# Reshaping a nanobody against an Oscillibacter DUF3783 protein

The target's only tryptophan sits in a loop of the binding site, which also takes in strand residues and helices bearing leucines and charged side chains. The target is a DUF3783 domain-containing protein from Oscillibacter, and the binder is a nanobody (VHH).

Target sequence: MAGKILLFGFEDLPAILAVSAAAEPFGAEAVPVARGDYGRPIAALAGLEGGAGVPYAGGPLGGRMMVLCGLEDRLAALLPVLAQAGAGPDCLKAVLTDHNRGWNALRLFEELSRERRALSGK

Starting nanobody: QLQLVESGGGLVQAGGSLRLSCTASGSTYIMGWFRQGPGKEREFVAYIVWDDGKTYYADSVKGRFTISRDNAKNTLYLQMNSLKSEDTAVYYCAADGRNLIDFEVWGKGTRVTVSS

Here is the predicted structure of the unmutated complex.
Amino acid sequence: MAGKILLFGFEDLPAILAVSAAAEPFGAEAVPVARGDYGRPIAALAGLEGGAGVPYAGGPLGGRMMVLCGLEDRLAALLPVLAQAGAGPDCLKAVLTDHNRGWNALRLFEELSRERRALSGK
Amino acid sequence: QLQLVESGGGLVQAGGSLRLSCTASGSTYIMGWFRQGPGKEREFVAYIVWDDGKTYYADSVKGRFTISRDNAKNTLYLQMNSLKSEDTAVYYCAADGRNLIDFEVWGKGTRVTVSS
Repeated sequence: MAGKILLFGFEDLPAILAVSAAAEPFGAEAVPVARGDYGRPIAALAGLEGGAGVPYAGGPLGGRMMVLCGLEDRLAALLPVLAQAGAGPDCLKAVLTDHNRGWNALRLFEELSRERRALSGK
Repeated sequence: QLQLVESGGGLVQAGGSLRLSCTASGSTYIMGWFRQGPGKEREFVAYIVWDDGKTYYADSVKGRFTISRDNAKNTLYLQMNSLKSEDTAVYYCAADGRNLIDFEVWGKGTRVTVSS
């Protein structure tokens, strides 16, 4: 599938543009996700299936997150480039998998935060 | 908390082989090897993806290094063949969670020195 990077919590246009420019040589499109869409399944946000999800009217996630879709074969080259573009460790990152494709942004952000703590002991 | 312990480093003659091991103290889903040579930035070597078992290599090691994993022993391996002096580095094992990808957890490293 064509590569996509879903962006959550990116509120600054220059930051979005920097990621978009960094992703272009890897054949990846940056796709900002509006807060109102945080209730939709990740796979739906990636354009892989339908699904309106649960309407979301709550607050922000509490941080930046991105989901890399269809980019597994180039992660090692892509991650340093994203960090140089301003999306380093403070931006939680996941790949879209069969395991998480049905989750919404809130569920995924919570799980990434939990995994970060478990892996680092923090 | 997750801990990674590397072993198997040492001094080896150019053209020789070494096998590195990395044992994880808990569950991991994506693991890989990075290295840092003298005066250089840390660079990617290889990683293995949990869900489909696919492996990925840096161009500089492709064809010479093989990454593998023993799930029962919670151990990652790096078989290094046809070693060159430019492979001299401290080799680090790194791990990610099932969903999280950022390689934030690292071992202390194991030193590999390739003599001419």

All structures and binding effects here are computed by a model, not measured. Numbering is sequential along each chain, with no antibody scheme. Each candidate is built on and compared with the baseline, the best design so far.

## Asp96 to Gly and Asn99 to His

These substitutions are predicted to leave the binder gripping the target far more tightly. Both lie in CDR3, the third binding loop. Binder His99 gives up asparagine's side-chain hydrogen bonds to target Asn100 and Glu115, but rests against Glu111 and Glu115 as well as Trp103. Position 96 only grazes target Leu119 either way, while binder Asp102 gains a salt bridge to target Lys93. Broader ring packing or glycine's backbone freedom could be responsible, and both substitutions enter the baseline.

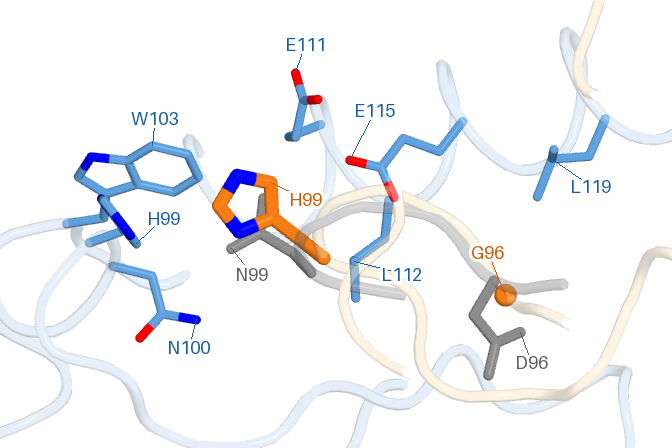
Asp96 to Gly and Asn99 to His near target Trp103, Glu111, Glu115 and Leu119, with old side chains gray, new ones orange and target residues blue. These views use one predicted model apiece and draw its polar contacts as dashes; the text counts only contacts that most of the models share.

## Tyr56 to Arg

With this substitution, the modelled binder holds the target far less firmly. Tyrosine lies against target Glu72 and Asp73, whereas arginine reaches only Asp73, hydrogen bonding to its backbone. Binder Tyr29 also loses target Thr97. Positive charge looks natural beside an acidic loop, but apparently cannot replace the ring.

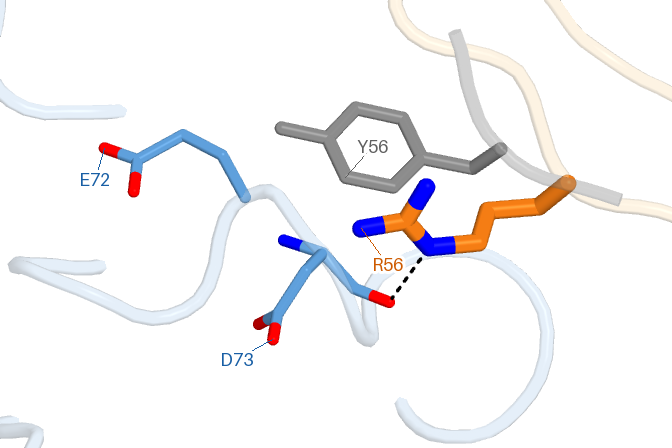
Tyr56 to Arg beside target Glu72 and Asp73.

## Tyr56 to Asp

With aspartate here, the predicted complex seems more loosely bound. The side chain trades target Glu72 for Ala76 and still touches Asp73. Lost ring packing and added negative charge may outweigh a new salt bridge from binder Lys54 to target Glu72.

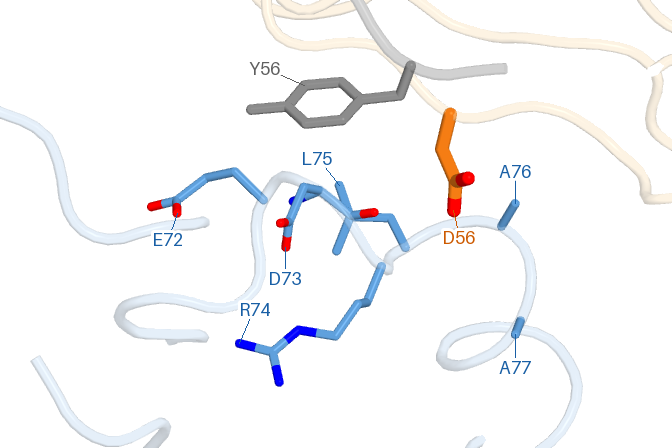
Tyr56 to Asp near target Glu72, Asp73 and Ala76.

## Leu100 to Trp

Tryptophan is expected to leave the binder attached far less tightly. Leucine nestles among target Leu92, Leu112, Glu115 and Arg116. The larger ring loses both leucines and meets target Lys93 and Leu119, suggesting it does not fit the same hollow. Binder Asp102 also loses its salt bridge to target Arg116.

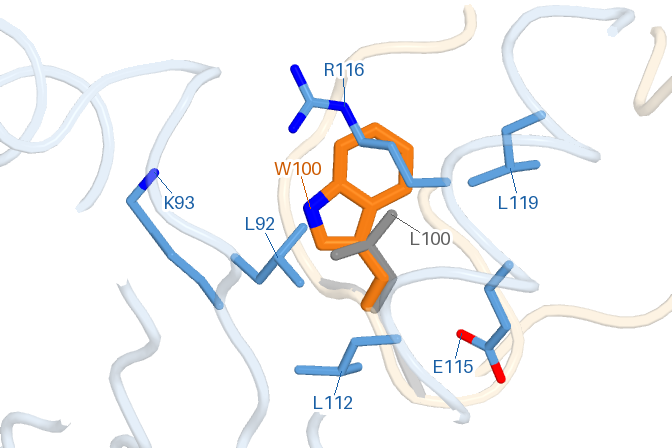
Leu100 to Trp among target Leu92, Leu112, Arg116 and Leu119.

## Tyr29 to Ser and Glu104 to Pro

With this pair, the binder's predicted hold is much weaker. Serine loses tyrosine's contact with target Val95 and Thr97. Proline keeps target Leu119 but cannot make glutamate's salt bridge to Arg116, and may also strain CDR3. Either substitution could account for the drop.

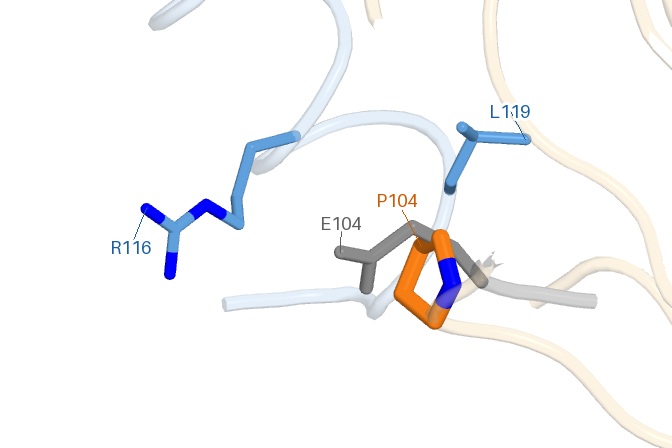
Glu104 to Pro beside target Arg116 and Leu119.

## Asp51 to Glu and Leu100 to Gln

The modelled complex seems about as tightly bound with these two, so the baseline stays. Glutamine gives up leucine's packing but hydrogen bonds to the backbone of target Lys93, which may compensate. Binder position 51 goes from brushing target His99 to sitting near the similarly charged target Asp98.

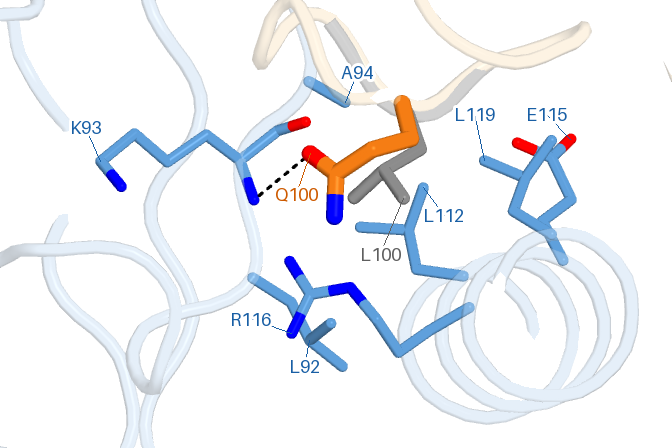
Leu100 to Gln near target Leu92, Lys93 and Leu112.

## Tyr56 to Phe and His99 to Leu

Together, these are predicted to leave the binder bound less tightly. Phenylalanine still lies against target Glu72 and Asp73. Leucine retains target Trp103 and Glu111 but stops packing against Glu115, and binder Asp102 loses its bridge to target Arg116. This candidate cannot separate the missing hydroxyl from the missing histidine.

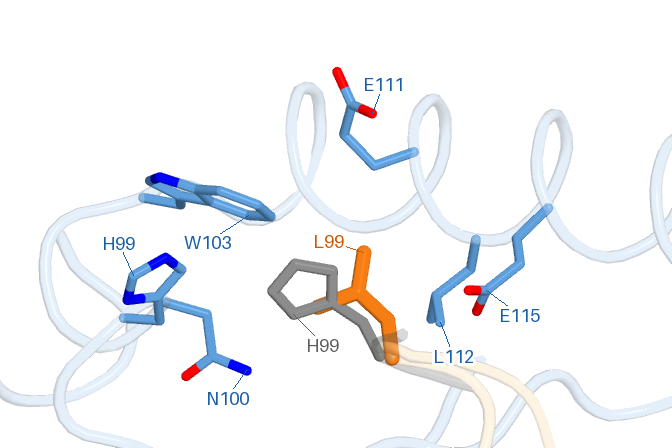
Binder His99 to Leu beside target Trp103, Glu111 and Glu115.

## Lys54 to Arg and Ile101 to Val

With these substitutions, the modelled binder holds the target more firmly. Lysine had no stable contact, while arginine touches target Glu72 and forms a salt bridge with it. The smaller valine loses target Leu68 but keeps Lys93, Ala94 and Val95, including the main-chain hydrogen bond to Lys93. The new bridge is a plausible cause, though not isolated, and both substitutions are carried forward.

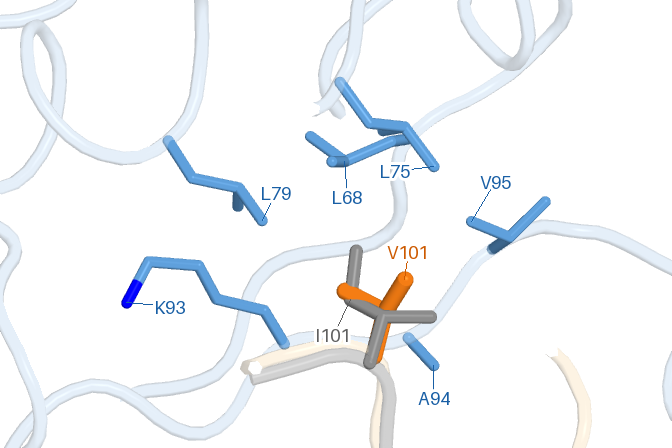
Ile101 to Val near target Leu68, Lys93, Ala94 and Val95.

## Asp51 to Ser and His99 to Tyr

With this pair, the computed complex seems about as tight, and the baseline stands. Serine drops aspartate's hydrogen bond to the target's own His99. The new tyrosine makes one to that same residue and keeps target Trp103 and Glu115, though not Glu111. Gain and loss may cancel.

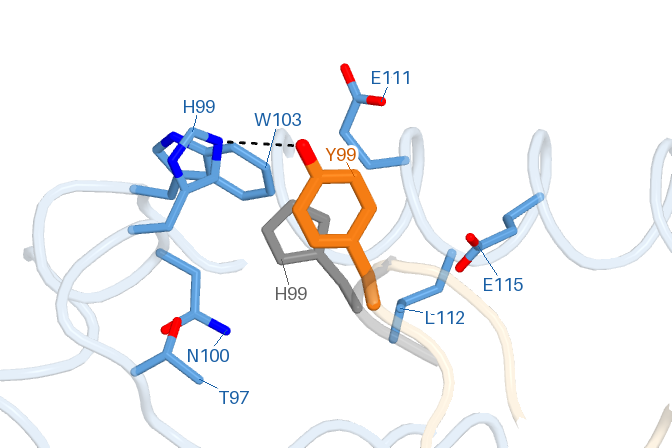
Binder His99 to Tyr near target His99, Trp103 and Glu115.

## Tyr47 to Ile and Arg98 to Tyr

These are expected to leave binding far weaker. Binder Tyr47, a framework residue, hydrogen bonds to the backbone of target Glu72, Arg74 and Leu75 and leans on Leu75 and Ala76. Isoleucine keeps only Ala76. Binder Tyr98 preserves the backbone bond to target Glu115 and adds contact with target His99, so position 47 is the likelier cause.

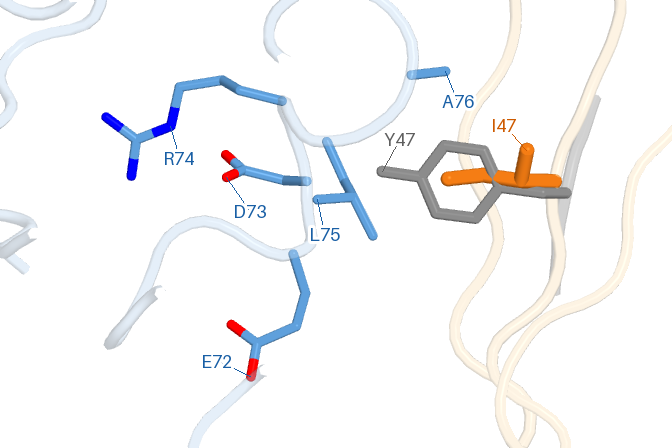
Tyr47 to Ile beside target Glu72, Arg74, Leu75 and Ala76.

## Val49 to Ile

With isoleucine, the binder is predicted to hold the target more firmly, and this becomes the baseline. Neither side chain touches the target consistently, so the contacts do not explain the gain. The extra carbon might improve packing within the nanobody.

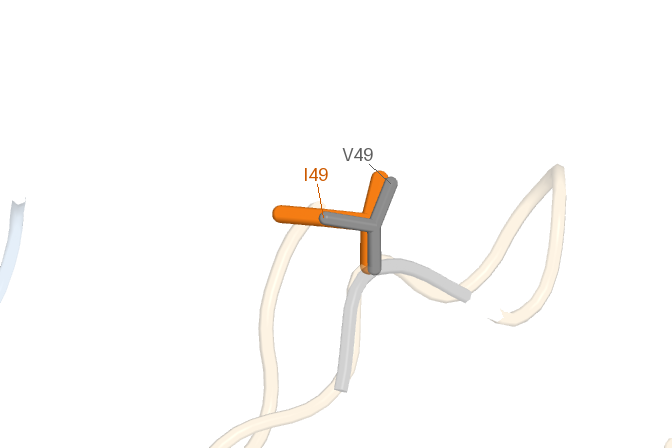
Val49 to Ile, with no target residue near enough to draw.

## Val101 to Gln and Asp102 to Val

With both changed, the modelled complex seems far more loosely bound. Glutamine keeps the main-chain bond to target Lys93 but puts a polar group by the nonpolar Ala94 and Val95. Binder Val102 touches target Lys93 without aspartate's salt bridge, and binder Arg54 loses its bridge to target Glu72. Mismatched polarity and lost charge pairs may both contribute.

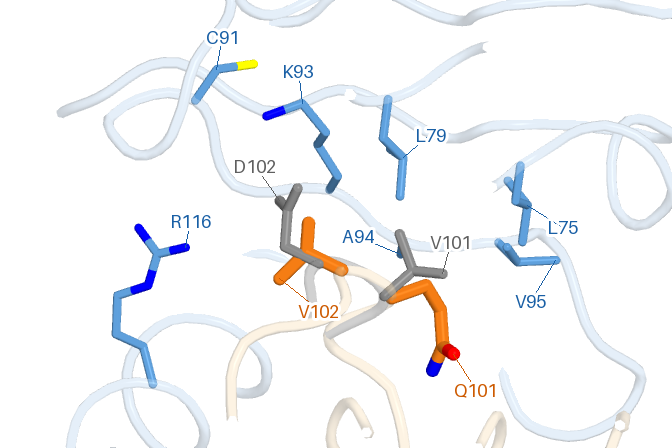
Val101 to Gln and Asp102 to Val along target Lys93, Ala94 and Val95.

## Leu100 to Arg

Arginine is predicted to leave the binder bound far less tightly. It retains target Leu112, Glu115 and Arg116 but loses Leu92. A positive charge probably sits poorly between a leucine and another arginine, and it lacks the extra bond that glutamine found.

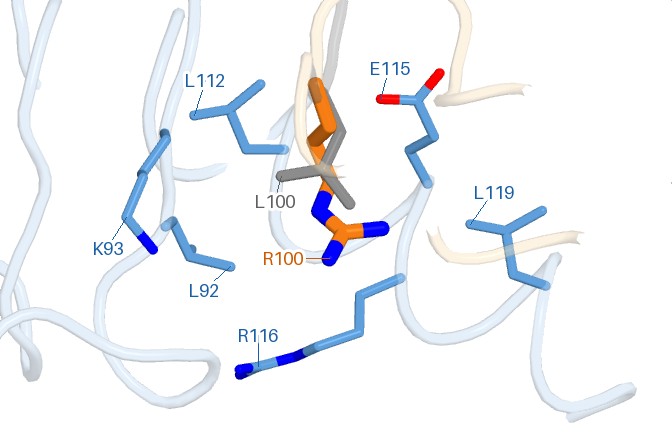
Leu100 to Arg among target Leu92, Leu112, Glu115 and Arg116.

## Tyr29 to Asn and Arg54 to Gly

With these smaller residues, the computed grip is less firm. Asparagine loses target Val95 and only skims Thr97, while glycine removes the salt bridge to target Glu72. New contacts elsewhere, including binder Ile49 against that glutamate, apparently fall short of compensating.

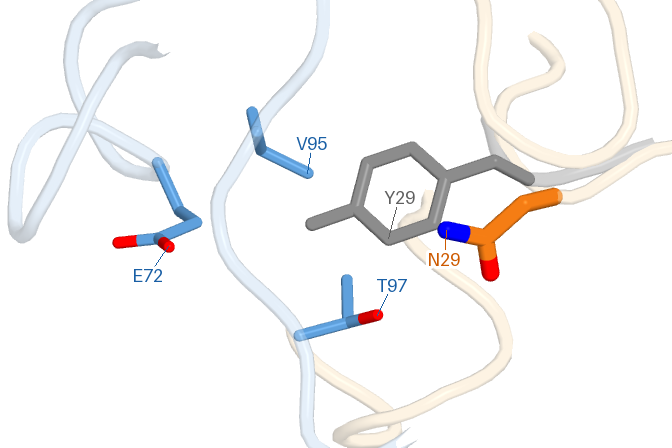
Tyr29 to Asn with target Glu72, Val95 and Thr97.

## Leu100 to Glu and Val101 to Tyr

The predicted complex seems much looser with this pair. Glutamate exchanges leucine's packing for a salt bridge to target Arg116. Tyrosine keeps the main-chain bond to target Lys93 and reaches Leu75, but binder Tyr29 comes away from target Val95 and Thr97. Charge in a greasy hollow and crowding beside it are both plausible costs.

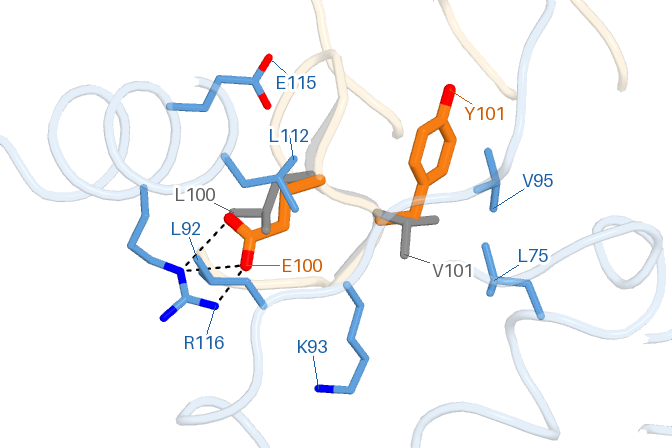
Leu100 to Glu and Val101 to Tyr near target Leu75, Lys93, Val95 and Arg116.

## Tyr47 to Glu and Tyr56 to Lys

Replacing both tyrosines is expected to leave binding far weaker. Glutamate makes a hydrogen bond to the backbone of target Ala76 in place of tyrosine's network. Lysine loses target Glu72 and scarcely reaches Asp73. This stretch of the target again appears to prefer tyrosines.

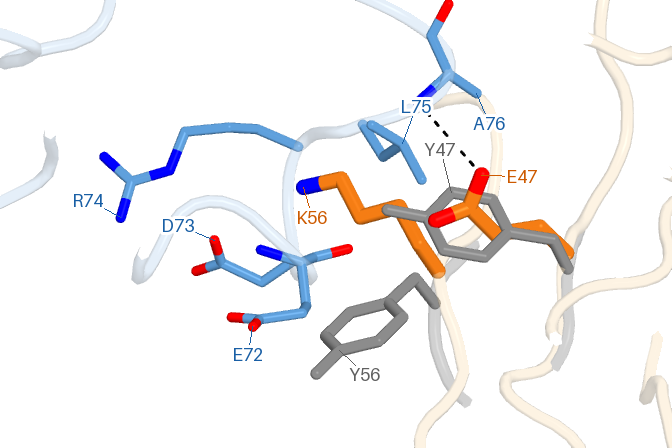
Tyr47 to Glu and Tyr56 to Lys beside target Glu72 through Ala76.

## His99 to Met and Leu100 to Asp

With these two, the modelled binder holds on far less firmly. Methionine keeps target Trp103 and Glu111. Aspartate forms a bridge to target Arg116 but forfeits leucine's packing and brings negative charge close to Glu115, making it the likelier problem.

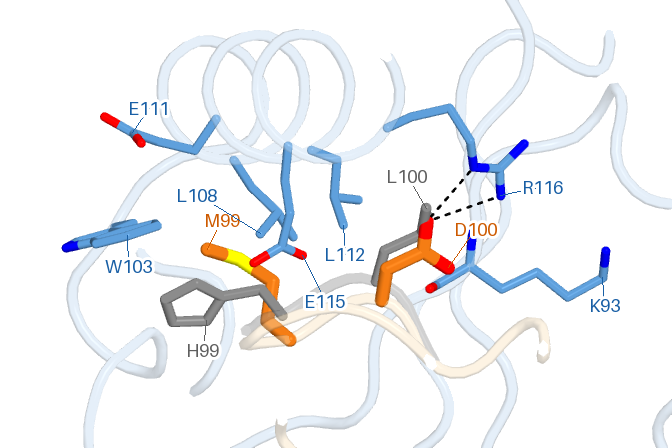
Binder His99 to Met and Leu100 to Asp near target Trp103, Glu115 and Arg116.

## Arg98 to His and His99 to Leu

With this pair, the computed complex seems about as tightly bound, and neither is kept. Binder position 98 loses a hydrogen bond to target His99, and leucine stops packing against target Glu115, but both backbones still bond to that glutamate. Leucine's tolerance here hints that Tyr56 to Phe caused the earlier drop, although the baseline has since changed.

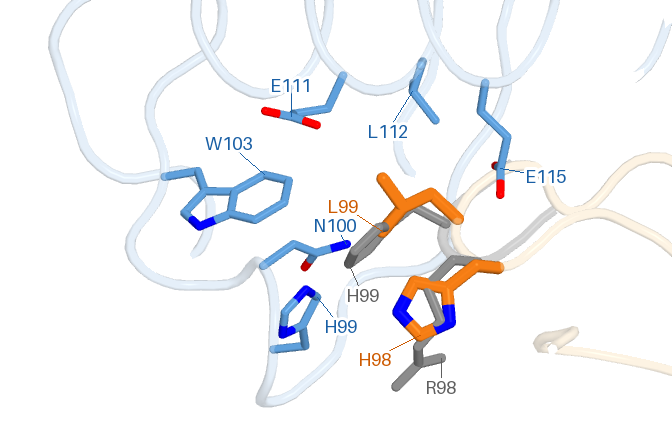
Binder Arg98 to His and His99 to Leu near target His99, Trp103 and Glu115.

## Arg98 to Lys and His99 to Tyr

These are predicted to leave binding about as tight, so the baseline is unchanged. Lysine loses the bond to target His99, and tyrosine covers target Trp103 and Glu115 without Glu111. Both backbone bonds to target Glu115 persist, which may explain the tolerance.

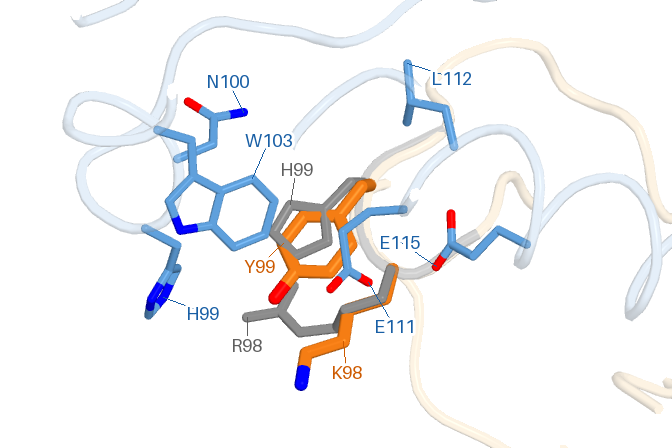
Binder Arg98 to Lys and His99 to Tyr near target Trp103, Glu111 and Glu115.

## What this target wants from a binder

The best design carries Val49 to Ile, Lys54 to Arg, Asp96 to Gly, Asn99 to His and Ile101 to Val. It is predicted to bind far more tightly than the start, with a confidently modelled interface.

Final sequence: QLQLVESGGGLVQAGGSLRLSCTASGSTYIMGWFRQGPGKEREFVAYIIWDDGRTYYADSVKGRFTISRDNAKNTLYLQMNSLKSEDTAVYYCAAGGRHLVDFEVWGKGTRVTVSS

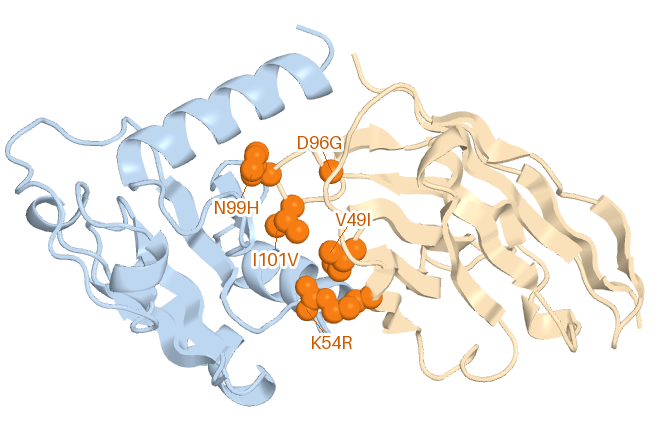
The whole final complex, with the target pale blue, the binder pale orange and side chains that differ from the start as orange spheres.

The predictions favor a CDR3 anchored by its backbone, with positions 98 to 100 bonding to target Glu115 and position 101 to target Lys93. They favor leucine at 100 and a compact hydrophobic residue at 101, followed by binder Asp102 and Glu104 pairing with target Lys93 and Arg116. Binder positions 98 and 99 accept several side chains, with 99 resting on target Trp103.

Outside that loop, they favor binder tyrosines at 29, 47 and 56, arginine at 54 facing target Glu72, and isoleucine at 49, the only gain traced to a single substitution. The things to avoid are stripping those tyrosines, placing charge or a large ring at 100 and, on the evidence of paired substitutions, a long polar or bulky residue at 101. In these models, a new salt bridge generally fails to repay the packing lost along with it.